# Swapping residues in a nanobody against a phosphatase domain

The target is a phosphotyrosine protein phosphatase I domain-containing protein from Mycobacteriales.

Target sequence: MRILFVCTGNICRSPTAERLADAHAISGLHTESAGIHAVVGHPIETTAAAVLESMGADSKNFSARRFVPAMAKDADLILTMTLEQRASVLSQAPMALRKTFTLTEAASLVESGARTVPELSAARPRIRVPAADILDPIGGDAEVFKATANAIAGSLSTLLSGLAI

Starting nanobody, numbered sequentially along the chain: EVQLVESGGGLVQPGGSLRLSCAASGFAFQLHQMSWVRQAPGKGLEWVATIGFLDDSTDYVDSVKGRFTISRDNAKKSLYLQMNSLRAEDTAVYYCAKLYGSRGRIAYRGQGTLVTVSS

Structure prediction before any mutation:
């Protein structure tokens, strides 16, 4: 299974999600990330990288890249940090409608019993309360970065415990 | 294959202590919050305690607060429950578990270890 994580800059949230998901060391799971308006070529933001390393994941050898529709075609599952980013992905890659969710939304669907991407898609219309967006830590202090990383880690723990890979 | 193997159960007198251990394998233990749940004879499962993957984050059911301590060792992929001041009501099969959320339904659990508190 190939999971593509998407945020705006591809230097904080989606690299954190990519590297934490990779640290789970799940056989058959391949993780990547991209940004709607990426800071192309940039490593993971320094504070985000420090938080990521403290959680036991590798922050090195990362280069930010722009989201393009071909990435959506190649992914089995696309996970954005916000609803607005989901809308941006789908505006560029409408064929990805049934495999694009926010991370918190996907975790919530798995918690409710969904296990496969088709099951996530089938269950999505039954959500009554929108899943919370994952906060952009840029411009905040280290505590904001840590809170953002913890939200990502918690959603990944839930998602990857139930998702059939 | 995910495995959770509990140990350390036994017969103990009221007021006594036991330490439960759980050996984890087949998943990234360090990236999951972990829990103890228990099942008393003829009862349903009861959540006991949860520890986050950041060591400061612990939560307990009110009936065990101040008596039980959950801890973990990520290097050994092990979860622990130190049980002090044991009471007859603590008699149960204790399971090491990964829950959805801090008190959600069980994603993984072991076979359990029996704790009997009796004179």

All structures and effects of sequence changes here are computed predictions, not measurements.

1. Should G101->Y be considered a gain-of-binding variant? G101, in the binder's CDR3 loop, only grazes target E111 and T158. No, it is predicted to lose binding heavily, and the starting design remains the parent sequence. The variant cannot be placed reliably, perhaps because the loop needs glycine's small size or flexibility.

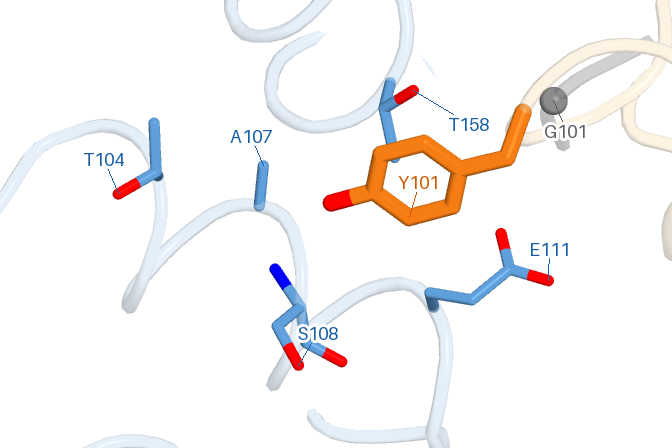
G101->Y, with the old residue in gray, the new one in orange, and target residues including A107, E111 and T158 in blue. Only one of the repeated predictions is pictured each time, with dashes for its possible hydrogen bonds; the text counts only contacts that most of the models share.

2. How would binding shift if the binder took on L31->D and R105->K? L31 in CDR1 rests against target A23 and H24, while R105 in CDR3 hydrogen-bonds to the target's E111 backbone. It would likely weaken sharply. No dependable complex emerges. Burying aspartate in a leucine's place could be costly, but so could losing arginine's reach.

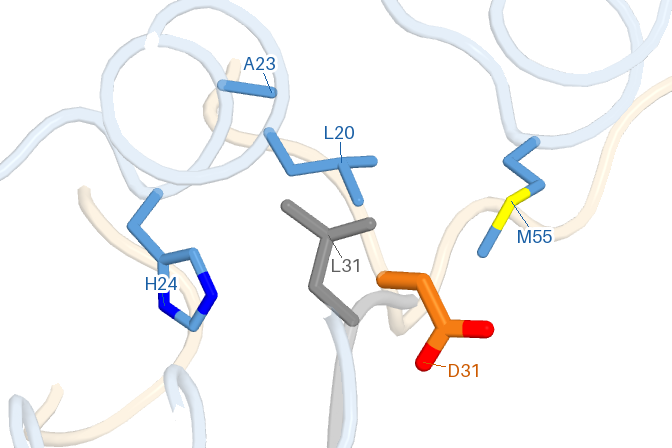
L31->D beside target L20, A23, H24 and M55.

3. How does a variant with A28->Y and L31->F compare with the parent sequence? Both original CDR1 residues contact target H24, and the leucine also meets A23. It probably underperforms by a wide margin. Its placement is uncertain, and two aromatic rings may be too bulky beside this helix.

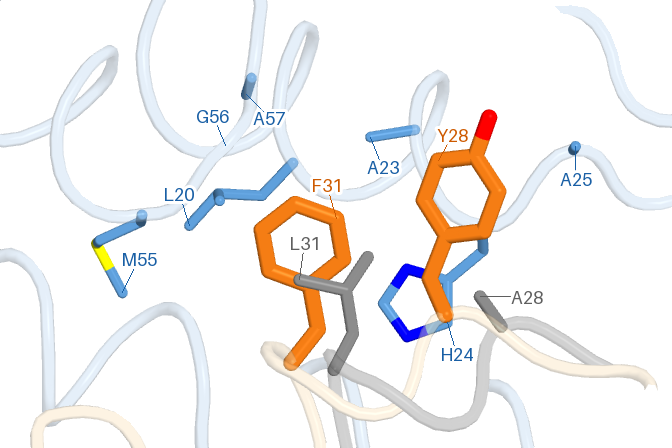
A28->Y and L31->F near target A23, H24 and M55.

4. Is S57->D a gain-of-binding swap? S57 in CDR2 has no lasting contact with the target. Yes, it is predicted to gain binding, and it joins the parent sequence. The aspartate makes no consistent contact either, so the contacts do not explain the improvement.

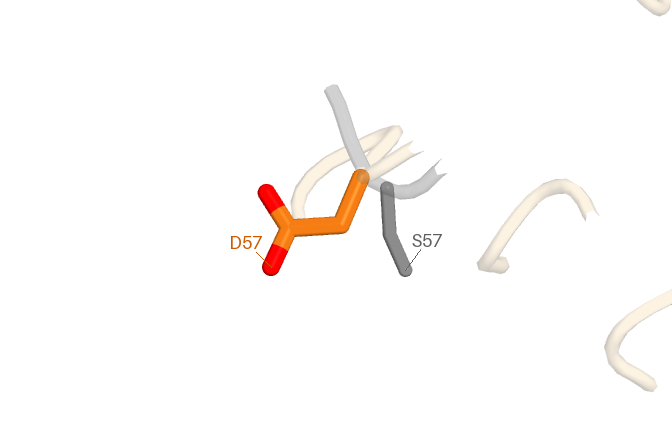
S57->D, with no target residue close enough to be drawn.

5. What would H32->T do to binding? H32 in CDR1 lies against target H24 and S157, hydrogen-bonding to the serine. Binding would likely weaken. Threonine only brushes S157, while binder L31 gains contact with target M55 and binder R105 nears the similarly positive target R115. The shorter side chain seems unable to replace histidine's combination of packing and hydrogen bonding.

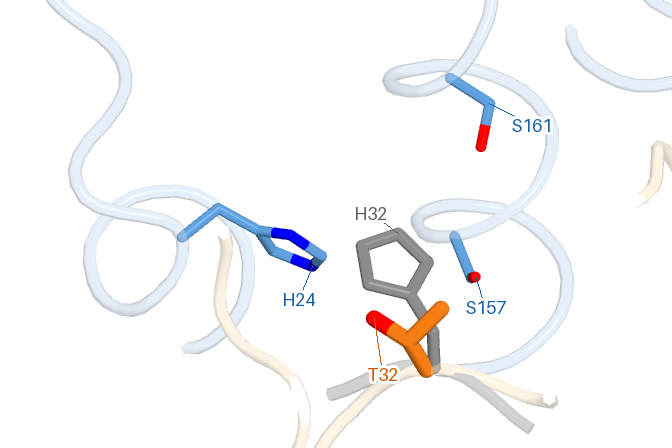
H32->T with target H24, S157 and S161.

6. How does F53->P fare against the parent sequence? F53 in CDR2 sits on target A153. It probably falls far short. No reliable binding arrangement is found. Proline removes the aromatic surface and constrains the backbone, which may distort the loop.

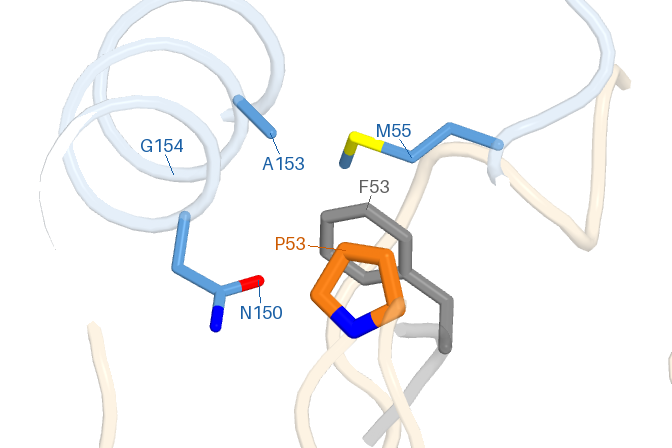
F53->P near target M55, N150, A153 and G154.

7. Should F53->I with Y100->V count as a gain-of-binding variant? Binder F53 contacts target A153, and Y100 in CDR3 lies across target E111, S161 and G162. Yes, the predicted gain is large, and both swaps enter the parent sequence. Isoleucine keeps the A153 contact, while valine meets target V110, S161 and G162. Binder R105 gains a hydrogen bond to the V110 backbone despite nearing target R115, and binder K98 loses its bond to target S157. A compact hydrophobic residue may seat CDR3 better, though neither swap is tested alone.

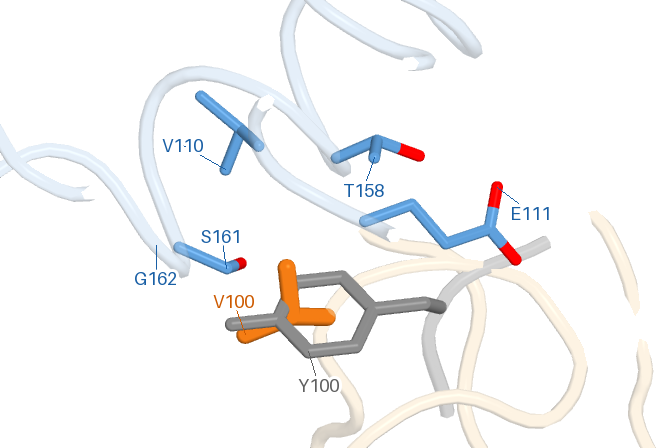
Y100->V among target V110, E111, T158, S161 and G162.

8. How would binding shift with R103->S? R103 in CDR3 makes only glancing contact with target E111. It would likely weaken. The new serine lies against E111 and bonds to it through its own backbone, and binder S102 also hydrogen-bonds to E111, but binder V100 loses contact with target G162. The added bonds may not repay the loss of packing or of a positive charge near the glutamate.

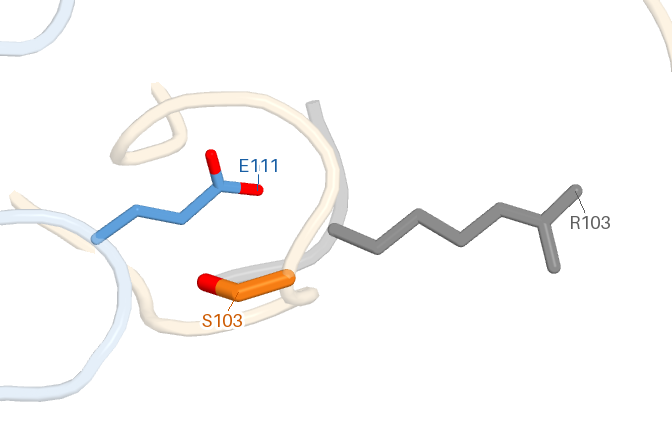
R103->S beside target E111.

9. How do G101->R and R103->S together measure up to the parent sequence? Both original CDR3 residues skim target E111, and the glycine also skims T158. The variant probably does much worse. It has no trustworthy position on the target. The serine swap is already unfavorable alone, and replacing glycine plausibly adds strain.

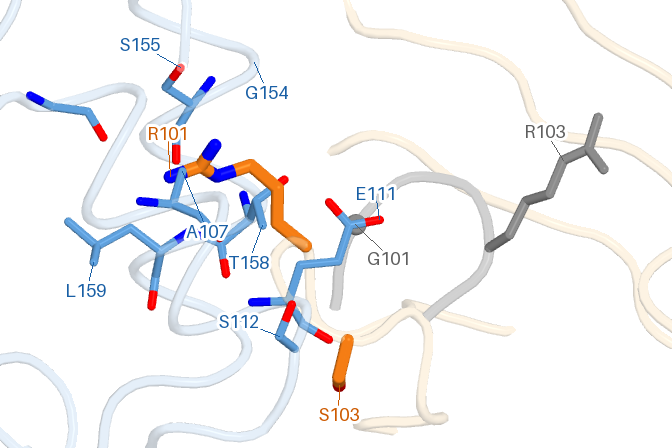
G101->R and R103->S laid onto the earlier design's pose, near target A107, E111 and T158.

10. Do Q33->H and R105->H make a gain-of-binding variant? Q33 in CDR1 hydrogen-bonds to target T158 and, through its backbone, to S157. Binder R105 bonds to the target's V110 backbone, close to R115. No, the pair is predicted to lose binding. Binder H33 keeps the backbone bond and meets target G154 but drops the T158 bond, while binder H105 merely grazes target E111. Either lost hydrogen bond could outweigh any relief from charge repulsion.

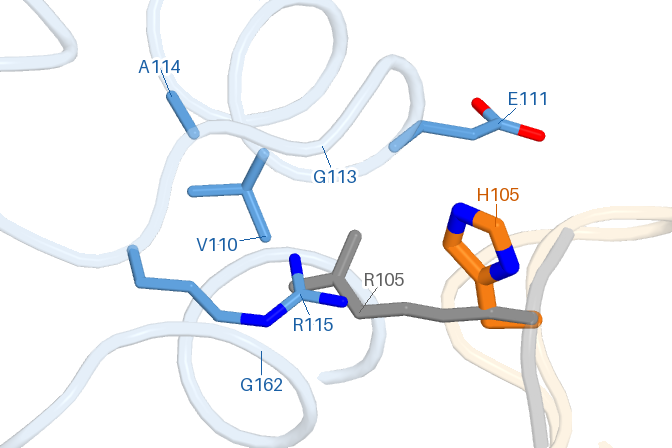
R105->H near target V110, E111, R115 and G162.

11. How would binding respond to R103->E and G104->R? Both original CDR3 residues lightly touch target E111. It would likely weaken greatly. Binder E103 still grazes E111, and R104 finds no stable partner. Binder V100 loses contact with target V110 and S161, and binder H32 loses a hydrogen bond to target H24. Repulsion between glutamates or the loss of a flexible glycine may unsettle the wider interface.

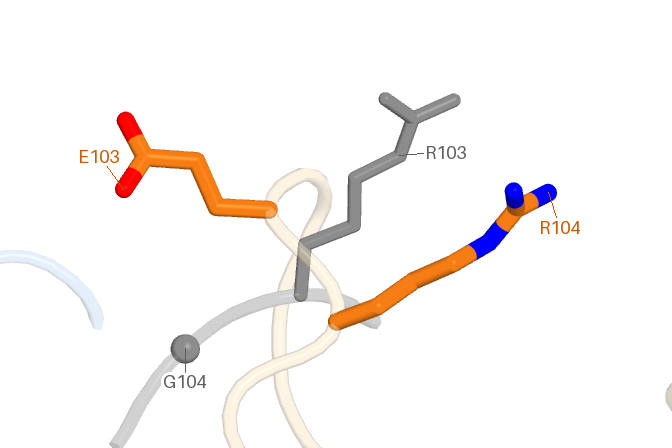
R103->E and G104->R, with no target residue near enough to be drawn.

12. Where does a variant with Q33->H and V100->H stand relative to the parent sequence? Binder Q33 bonds to target S157 and T158, and binder V100 nestles among target V110, S161 and G162. It probably lands far behind. The modelled complex is too uncertain to read. A larger, polar ring may fit valine's niche poorly, though the glutamine swap could contribute.

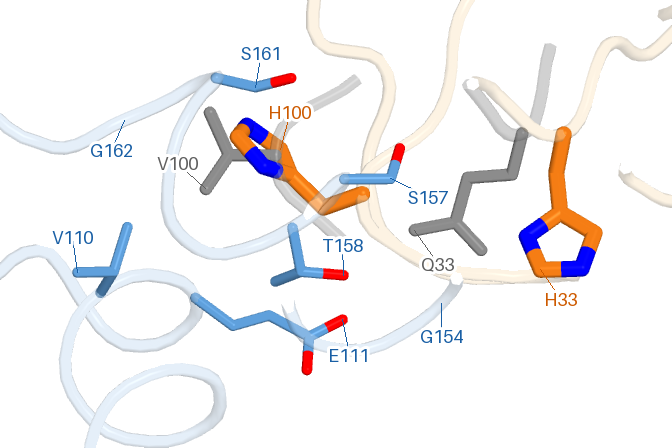
Q33->H and V100->H with target V110, S157, T158, S161 and G162.

13. Should V100->Q with G101->Q be considered a gain-of-binding variant? The valine contacts target V110, S161 and G162, and the glycine brushes target E111 and T158. No, a large loss of binding is expected. No convincing complex forms in the prediction. The pair removes a hydrophobic side chain and a flexible backbone position at once, and either could matter.

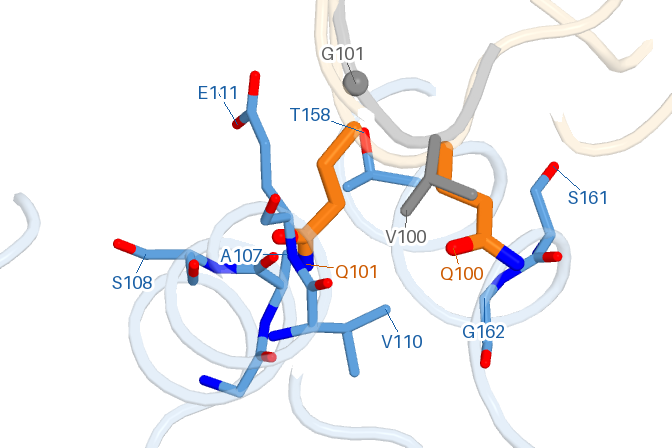
V100->Q and G101->Q laid onto the earlier design's pose, near target V110, E111, T158 and S161.

14. How would binding change under L31->P and G101->D? Binder L31 leans on target A23 and H24, and binder G101 lies just within reach of target E111 and T158. It would likely weaken severely. The new contacts cannot be read reliably. Proline might bend CDR1, while aspartate would put negative charge near the target's glutamate.

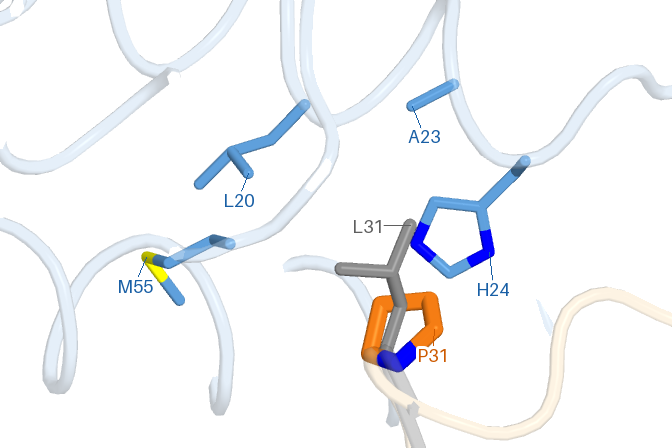
L31->P laid onto the earlier design's pose, with target L20, A23, H24 and M55.

15. How do L31->H and G101->L compare with the parent sequence? Again, the original leucine meets target A23 and H24, and the glycine skims target E111 and T158. The variant probably underperforms badly. Its position on the target is unresolved. A hydrophobic replacement for glycine may crowd the loop just as a polar one would, although the CDR1 swap clouds that reading.

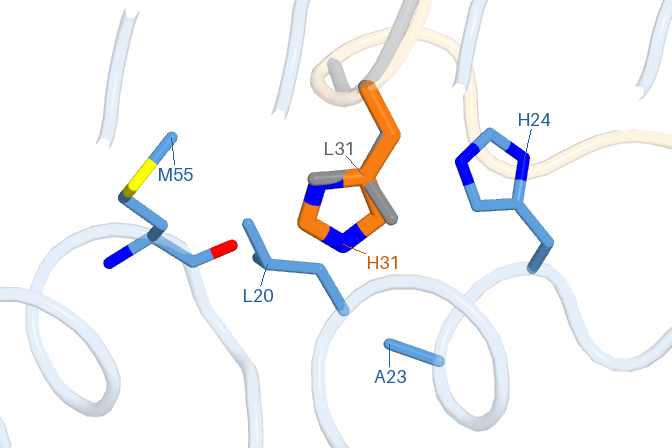
L31->H laid onto the earlier design's pose, with target L20, A23, H24 and M55.

16. Is G101->R by itself a gain-of-binding swap? The glycine has only marginal contact with target E111 and T158. No, predicted binding drops steeply. Arginine does lie against E111, but binder V100 loses contact with target S161 and binder R105 loses its bond to the target's V110 backbone. Even with an opposite charge nearby, a side chain here appears to displace its neighbors.

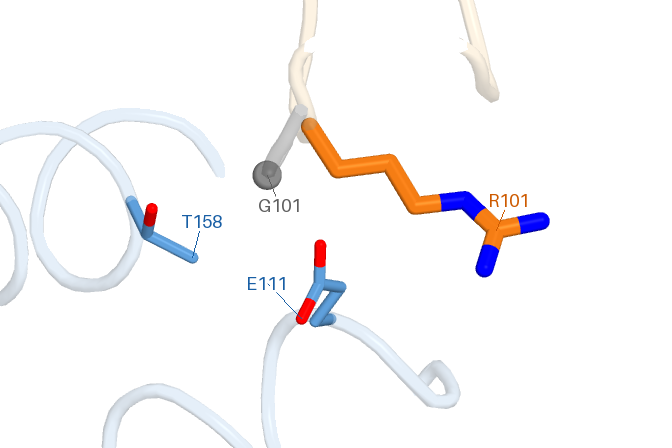
G101->R beside target E111 and T158.

17. How would binding shift if the binder took on K98->N and S102->N? In CDR3, K98 grazes target S161 and S102 grazes target E111. It would probably strengthen, and both swaps are kept. Binder N98 hydrogen-bonds to S161, and the backbone of binder N102 bonds to E111. Turning loose contacts into defined bonds may explain the gain, though the credit cannot be divided between the swaps.

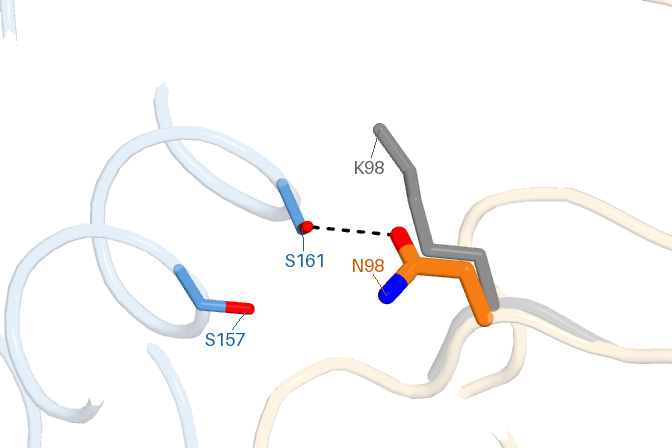
K98->N with target S157 and S161.

The best design carries S57->D, F53->I, Y100->V, K98->N and S102->N. It is predicted to bind far better than the starting nanobody, with a confidently modelled interface.

Final sequence: EVQLVESGGGLVQPGGSLRLSCAASGFAFQLHQMSWVRQAPGKGLEWVATIGILDDDTDYVDSVKGRFTISRDNAKKSLYLQMNSLRAEDTAVYYCANLVGNRGRIAYRGQGTLVTVSS

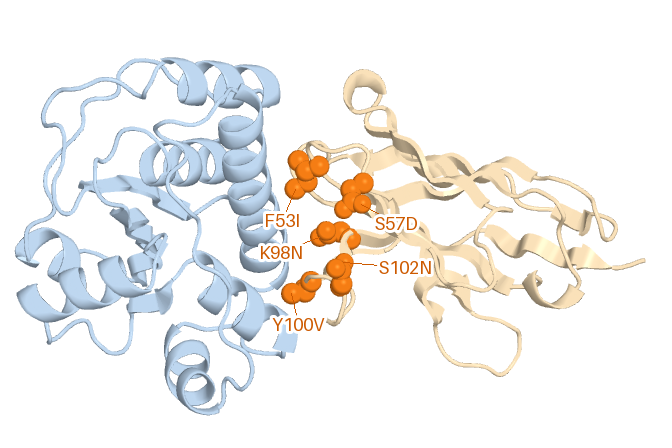
The whole final complex, with the target in pale blue, the binder in pale orange and the side chains that differ from the start as orange spheres.

The predictions favor a binder that combines compact hydrophobic contacts with well-placed hydrogen bonds along the target's helices. In CDR1, that means A28 and L31 against the target's A23 and H24 patch, H32 bonding to target H24, S157 and S161, and the Q33 backbone bonding to target S157. In CDR2, hydrophobic I53 covers target A153, and L54 meets target M55, A149 and N150. Binder D57 is favored without any steady contact.

In CDR3, the favored combination places a small hydrophobic V100 against target V110, S161 and G162. Binder N98 and N102 bond to target S161 and E111 respectively, and the long R105 reaches the target backbone at V110 and G162. Arginine is preferred to serine at binder position 103.

The clearest thing to avoid is replacing binder G101, along with proline at 53 or threonine at 32. Changes to binder L31, Q33, G104 and R105, and histidine or glutamine at 100, also look unfavorable, though they appear only in paired swaps. Extra contact with target E111 is not favored when it comes at the cost of the packing around binder V100.